Engineer: How does a nanobody grip a site where greasy helix and loop side chains sit among charged ones? The target is a DUF721 domain-containing protein from Fibrobacter.

Target sequence: MFETKRTSNKSYTGNKVQDIQVLLERVLQKNHITEDINFKTISERFSEVVGPLLVGHVKPEKIDKNILVLKVANSALKFEMNLQKKAIIGKCNTLLGKPFIQGIRFV

Starting nanobody: EVQLVESGGGVVQPGGSLRLSCAASGFTISNYVLAWYRQAAGIERELIASIFRSGYLIYVDSVKGRFTISRDNSENTMYLQMNSLRAEDTGLYYCARVDPTDEENNYWGQGTLVTVSS

Predicted complex (target, then binder):
Amino acid sequence: MFETKRTSNKSYTGNKVQDIQVLLERVLQKNHITEDINFKTISERFSEVVGPLLVGHVKPEKIDKNILVLKVANSALKFEMNLQKKAIIGKCNTLLGKPFIQGIRFV
Amino acid sequence: EVQLVESGGGVVQPGGSLRLSCAASGFTISNYVLAWYRQAAGIERELIASIFRSGYLIYVDSVKGRFTISRDNSENTMYLQMNSLRAEDTGLYYCARVDPTDEENNYWGQGTLVTVSS
Repeated sequence: MFETKRTSNKSYTGNKVQDIQVLLERVLQKNHITEDINFKTISERFSEVVGPLLVGHVKPEKIDKNILVLKVANSALKFEMNLQKKAIIGKCNTLLGKPFIQGIRFV
Repeated sequence: EVQLVESGGGVVQPGGSLRLSCAASGFTISNYVLAWYRQAAGIERELIASIFRSGYLIYVDSVKGRFTISRDNSENTMYLQMNSLRAEDTGLYYCARVDPTDEENNYWGQGTLVTVSS
């Protein structure tokens, strides 16, 4: 009875260009997931970010490439919101535990 | 030193009116967000009206149409005109210089008592 010899063939499952493309897609998916998680965190605790005075008059819309997009109910409030921009960024990043939000855009 | 002094509180019947004053010193009121808060017994202080630097006004729904916030920059004084007063308006009324993003940084007056009873 002859022992069946298992030959381990080197399986070539891709080339360097395809491997880089897969890695890039995984990084992009991770970044998108991270933005969604961070947006959810900010949205759920938004009154802590903008305070009780403003929370009913400002809505978080999305995070776009580290920019928090906020919808403001009235154009007169956009002036006040711009004065608060640095404070809002700081509160967001404290909630997130990292310097993720780099700017704010008011729509 | 920043100071805020409320006055004008008192006892009034339901449906009546009062005008509260908030005299400010140590800062120019037009450069800050100002607000009125009230506190009923056993309840946390609640925001009721605010005036922004631009003059933009915000009211909570329970006072909208009945209360009017205003300021007189020449007198460095904020006002709250309260009309159609109800029993639930009874409480201690505070004026504040507001940090819009963090109420812990607010400056408060000592309050003026408003009692609405028949």

Analyst: It has to accommodate both. Initially, CDR2 meets target L53, L54, L77 and E80, while CDR3 reaches target P52, Q84 and K91. Numbering is sequential along each chain, not an antibody scheme. Every structure and outcome here is computed, not measured.

Engineer: Is Y to F at position 56, with T to V at position 101, an upgrade over the start?

Analyst: Yes, a predicted upgrade, so it becomes the reference, the best design so far and the base for further substitutions. Binder F56 still meets target N74, A76 and L77. V101 trades target V50 and a backbone hydrogen bond to K91 for Q84 and A87, while staying against K91. Shedding hydroxyls may ease burial, though neither substitution is isolated.

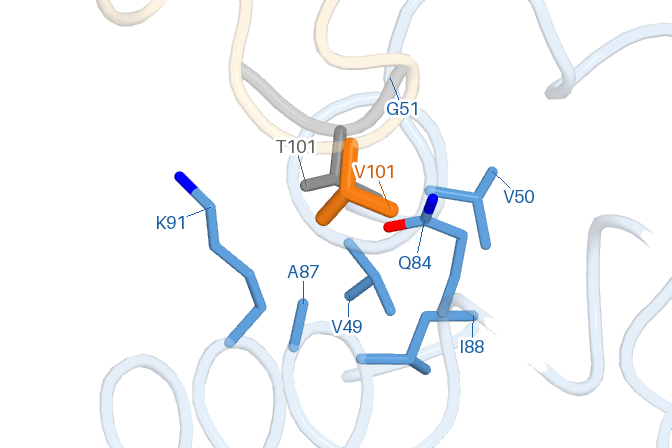
T to V at position 101, old side chain gray and new orange, with target residues including V50, Q84, A87 and K91 in blue. In every panel, a dashed line is a polar contact in that particular model; the text counts only contacts that most of the models share.

Engineer: Any binding penalty from R to F at position 53 with P to A at position 100?

Analyst: Yes, a large predicted penalty, with no reliable placement. Binder R53 normally forms a salt bridge with target E80, and P100 lies against target L53, L54 and Q84. Losing either the charge or the rigid ring could be responsible.

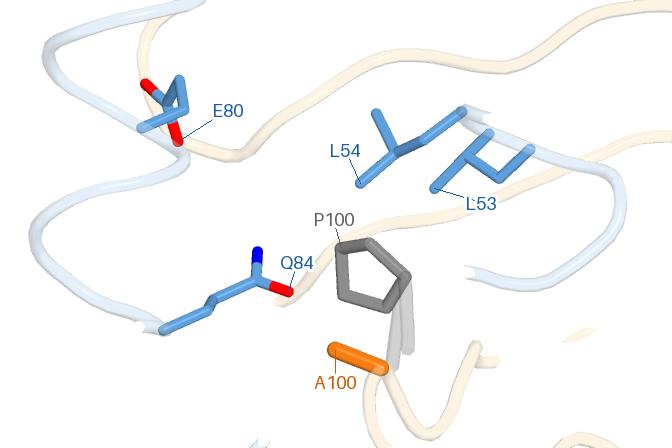
P to A at position 100, with target L53, L54 and Q84.

Engineer: Does S to F at position 54 weaken binding?

Analyst: No, it strengthens predicted binding and carries forward. This CDR2 serine only grazes target A76, whereas phenylalanine reaches A76, F79, E80 and L83, probably burying helix surface that serine leaves open.

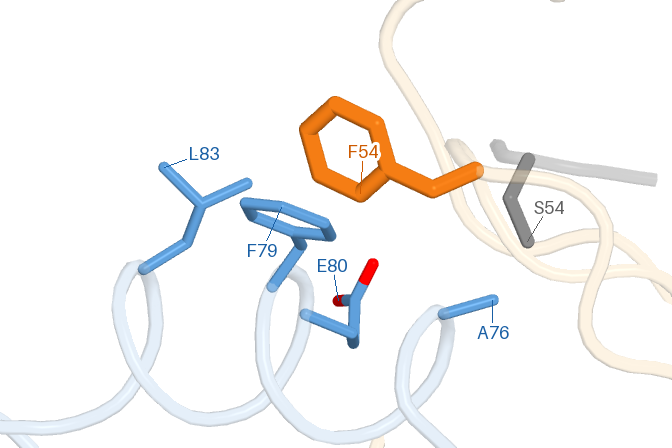
S to F at position 54, with target A76, F79, E80 and L83.

Engineer: F to L at position 52 with D to F at position 102: good idea or bad?

Analyst: Good idea; modelled affinity rises, and both join the reference. Binder L52 gives up target L53, L54 and L77, keeping E80, to which binder R53 gains a backbone hydrogen bond. In CDR3, F102 replaces a salt bridge to target K91 with nonpolar contact to A87 and K91. The smaller leucine may let CDR2 settle better, but either substitution could contribute.

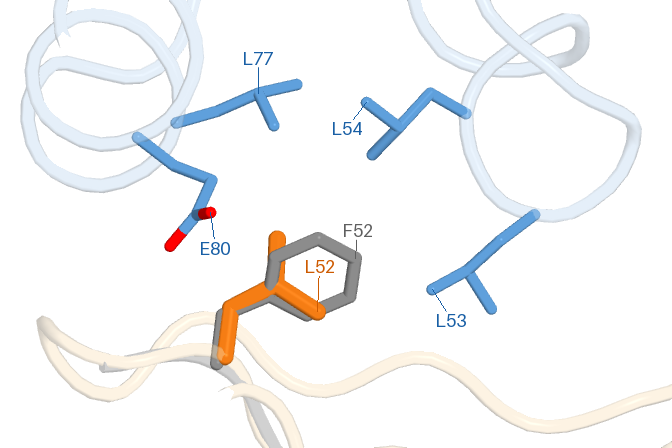
F to L at position 52, with target L53, L54, L77 and E80.

Engineer: Tell me plainly whether L to F at position 52 with F to Y at position 56 helps or harms.

Analyst: It harms predicted binding. F52 regains the three target leucines and Y56 hydrogen-bonds to target H57, but binder R53 loses its backbone bond and binder F54 leaves target A76. The added bulk seems to disturb its neighbors.

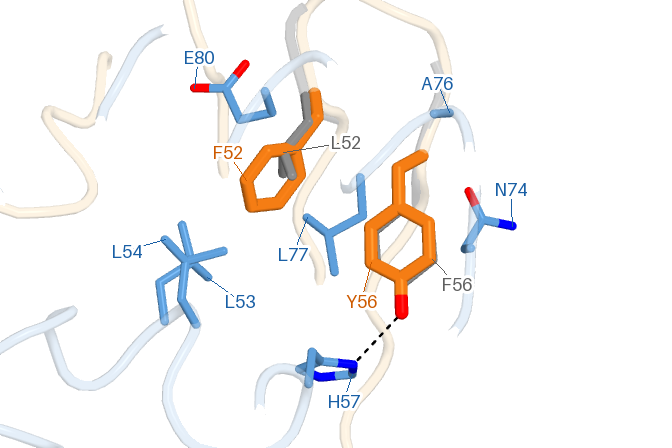
L to F at position 52 and F to Y at position 56, with target H57, L77 and E80.

Engineer: Is L to D at position 52, with F to Y at position 102, an upgrade over the reference?

Analyst: No, a steep predicted downgrade, without a dependable binding geometry. Aspartate would put negative charge where leucine meets target E80, suggesting repulsion. The extra hydroxyl near target A87 and K91 may also matter.

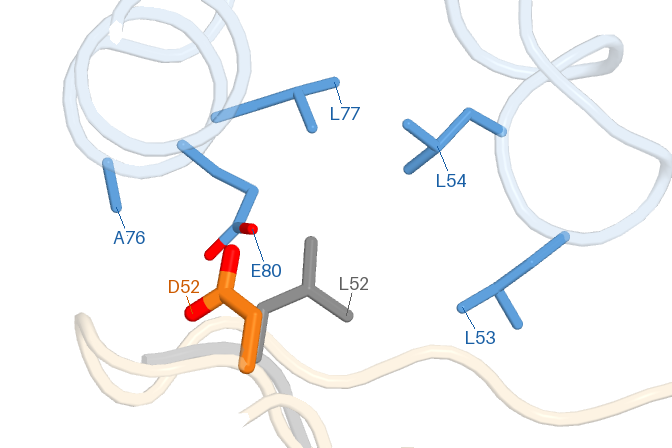
L to D at position 52, overlaid on the earlier pose, with target L77 and E80.

Engineer: Any penalty from D to S at position 99?

Analyst: Yes, a large one is predicted, and the pose becomes uncertain. Binder D99 only brushes target Q84, so contacts don't explain it. It may help hold CDR3 in shape.

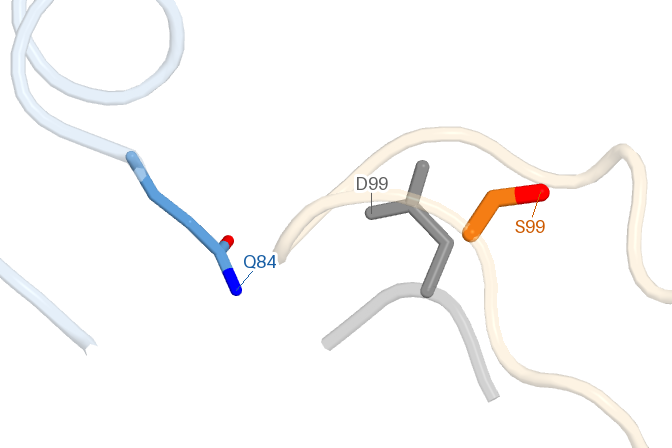
D to S at position 99, with target Q84.

Engineer: Does F to N at position 102 weaken binding?

Analyst: No, predicted binding looks unaffected, and the reference keeps F102. Asparagine exchanges the ring's contacts with target A87 and K91 for a hydrogen bond to K91, while binder V101 picks up target V50. These plausibly balance.

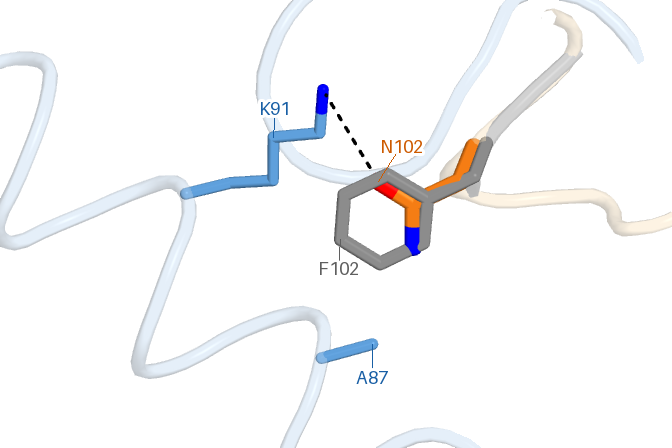
F to N at position 102, with target A87 and K91.

Engineer: L to G at position 52 with E to W at position 103: good idea or bad?

Analyst: Bad idea; computed binding drops sharply. Glycine makes no lasting contact, and tryptophan meets target G51 and L53 instead of P52. Binder P100 loses target L53 and L54, and binder R53 loses target L83. A gap in CDR2 or crowding in CDR3 could be responsible.

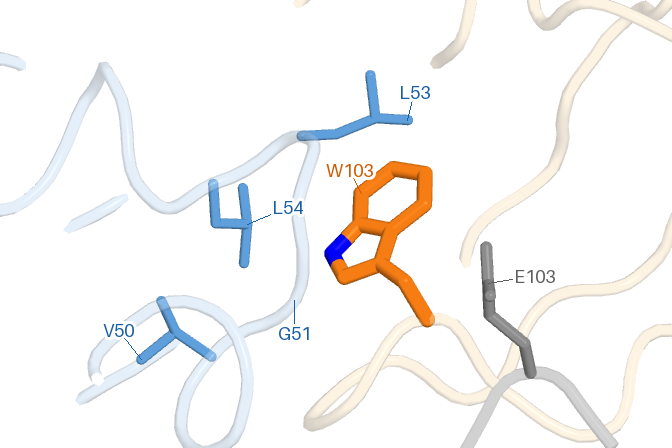
E to W at position 103, the old binder overlaid on the new pose, with target G51 and L53.

Engineer: Plainly, does L to F at position 52 with F to A at position 54 help or harm?

Analyst: It harms modelled binding. Alanine keeps target A76 and F79 but cannot reach E80 or L83. F52 recovers the target leucines, yet binder R53 again loses its backbone bond, hinting that this ring interferes with it.

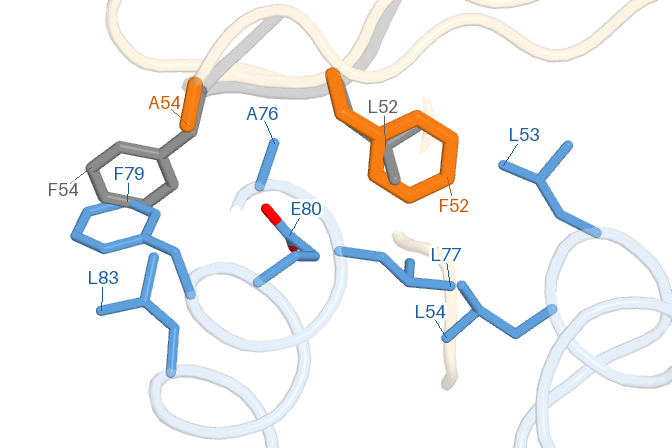
L to F at position 52 and F to A at position 54, with target L77, F79, E80 and L83.

Engineer: Is I to R at position 58, with P to Q at position 100, an upgrade?

Analyst: No, a large predicted downgrade, with no trustworthy pose. Binder I58 rests against target L53 and H57, and P100 also covers that leucine. Polar replacements probably suit this greasy patch poorly.

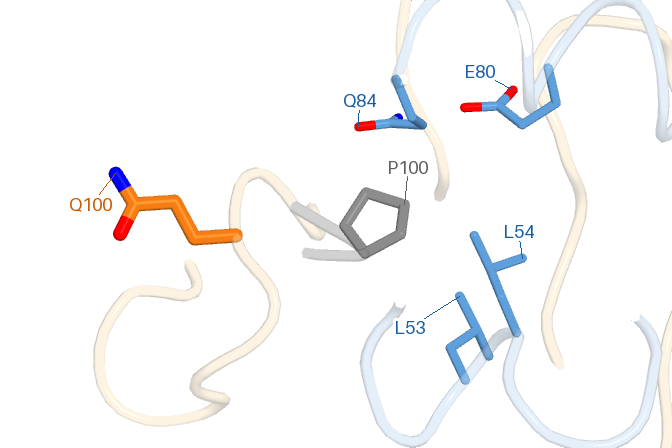
P to Q at position 100, overlaid on the earlier pose, with target L53, L54 and Q84.

Engineer: Any penalty from L to Y at position 52 with F to L at position 54?

Analyst: Yes, a heavy predicted penalty, and the placement is unresolved. Tyrosine may crowd the space beside target E80, while leucine may cover less of the helix around target F79 and L83.

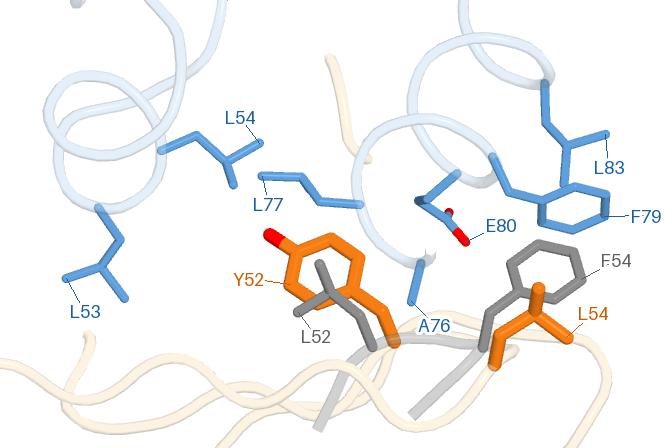
L to Y at position 52 and F to L at position 54, with target F79, E80 and L83.

Engineer: Does V to D at position 33, with F to R at position 56, weaken binding?

Analyst: Yes, predicted binding is far weaker, with no convincing pose. V33 in CDR1 skims target L53 and E80, where aspartate might be repelled. Arginine replaces the ring lying against target H57, N74 and L77, where charge may be costly to bury.

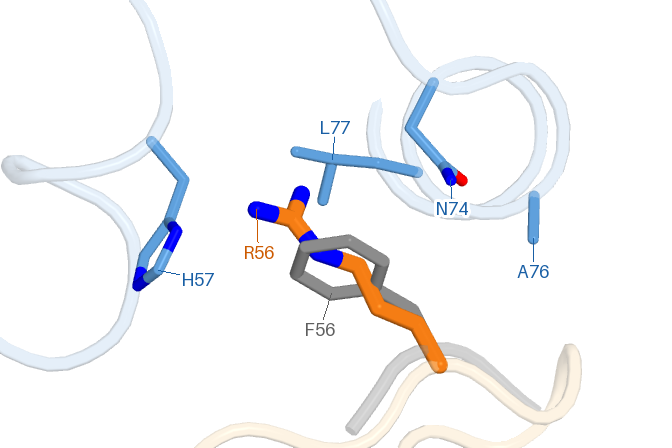
F to R at position 56, overlaid on the earlier pose, with target H57, N74 and L77.

Engineer: F to E at position 54 with F to V at position 102: good idea or bad?

Analyst: Bad idea; expected binding falls steeply, and no clear arrangement emerges. Glutamate would bring an acid beside target F79 and E80. That is the likelier cause, since position 102 tolerates losing its ring to asparagine, though valine isn't tested alone.

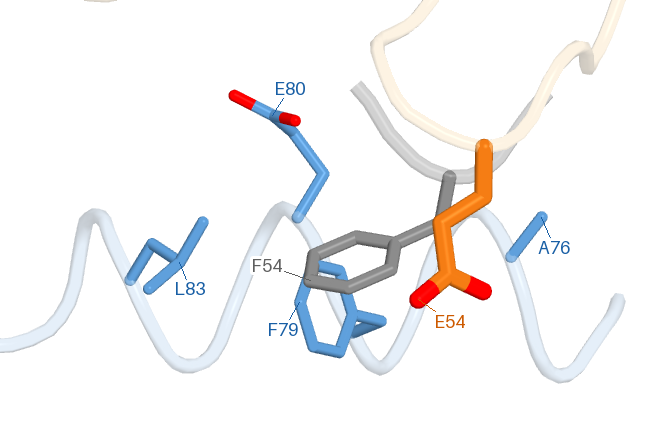
F to E at position 54, with target F79, E80 and L83.

Engineer: Tell me plainly whether I to V at position 58 with E to A at position 103 helps or harms.

Analyst: It greatly harms predicted binding. Valine keeps target L53 but loses H57, alanine lets go of target P52, and binder P100 slips off target L53. Shorter side chains apparently loosen the hold on this target loop.

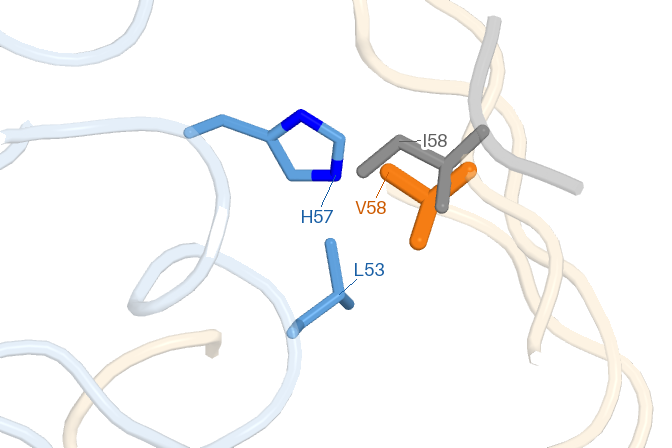
I to V at position 58, with target L53 and H57.

Engineer: Is R to L at position 53, with F to I at position 56, an upgrade?

Analyst: No, a major predicted downgrade, without a credible pose. Leucine cannot form the salt bridge to target E80, and isoleucine may not span target H57, N74 and L77 as the ring does.

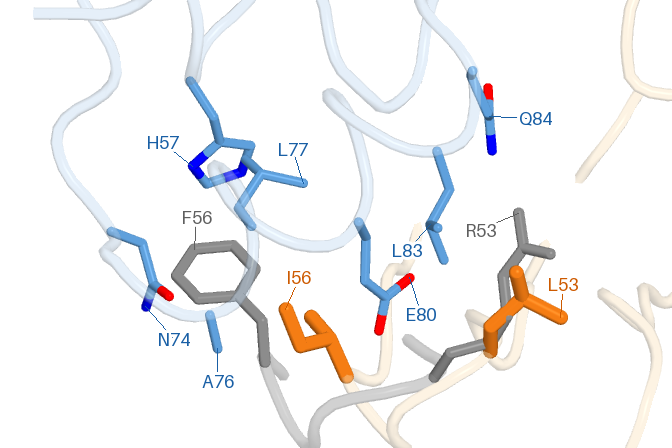
R to L at position 53 and F to I at position 56, with target H57, L77 and E80.

Engineer: Any penalty from F to N at position 102 with E to P at position 103?

Analyst: None; it's a predicted bonus, and both enter the reference. N102 hydrogen-bonds to target K91, P103 keeps target P52, and binder V101 gains target V50. Because asparagine alone is neutral, proline likely makes the difference, perhaps by stiffening CDR3.

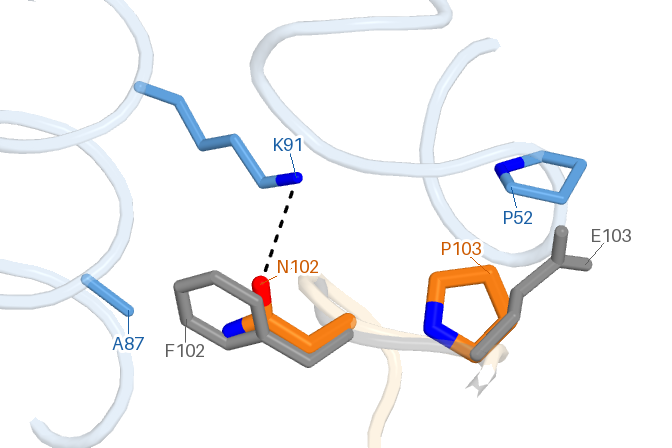
F to N at position 102 and E to P at position 103, with target P52, A87 and K91.

Engineer: Does F to W at position 56, with P to V at position 103, weaken binding?

Analyst: Yes, severely, in the prediction. Tryptophan adds target A76, but binder F54 loses target A76 and E80, and binder R53 loses its backbone bond, suggesting crowding. Valine still meets target P52 but lacks proline's rigidity.

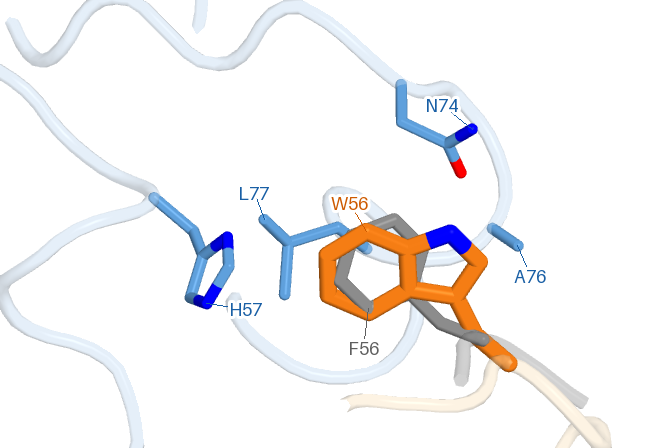
F to W at position 56, with target H57, N74, A76 and L77.

Engineer: Which design is best overall?

Analyst: The reference carrying L52, F54, F56, V101, N102 and P103. It is predicted to bind far better than the start, with a confidently modelled interface.

Its sequence: EVQLVESGGGVVQPGGSLRLSCAASGFTISNYVLAWYRQAAGIERELIASILRFGFLIYVDSVKGRFTISRDNSENTMYLQMNSLRAEDTGLYYCARVDPVNPENNYWGQGTLVTVSS

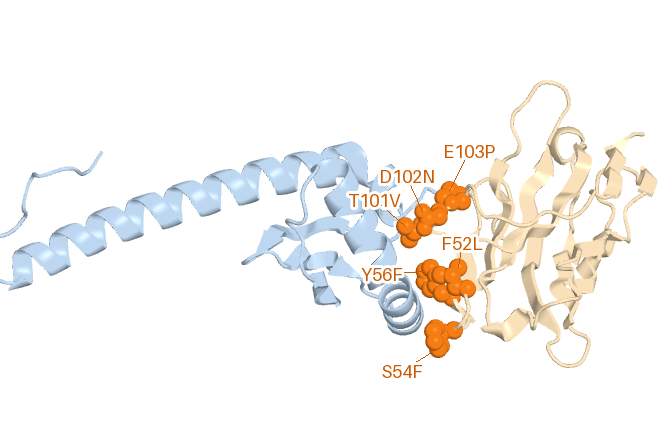
The whole final complex, target pale blue and binder pale orange, with side chains that differ from the start as orange spheres.

Engineer: What does this target want from a binder?

Analyst: In CDR2, the predictions favor leucine at 52 and arginine at 53 against target E80, phenylalanine at 54 over target F79 and L83, and phenylalanine at 56 with isoleucine at 58 around target H57. In CDR3, they favor keeping aspartate at 99, proline at 100 on the target leucines, valine at 101 and asparagine at 102 by target K91, and proline at 103 against target P52.

They disfavor acids near target E80, new charges on nonpolar patches, bulkier rings at binder positions 52 and 56, and trimming side chains that make contact. Most of those warnings come from paired substitutions, so the clearest single-position support is for binder F54 and D99.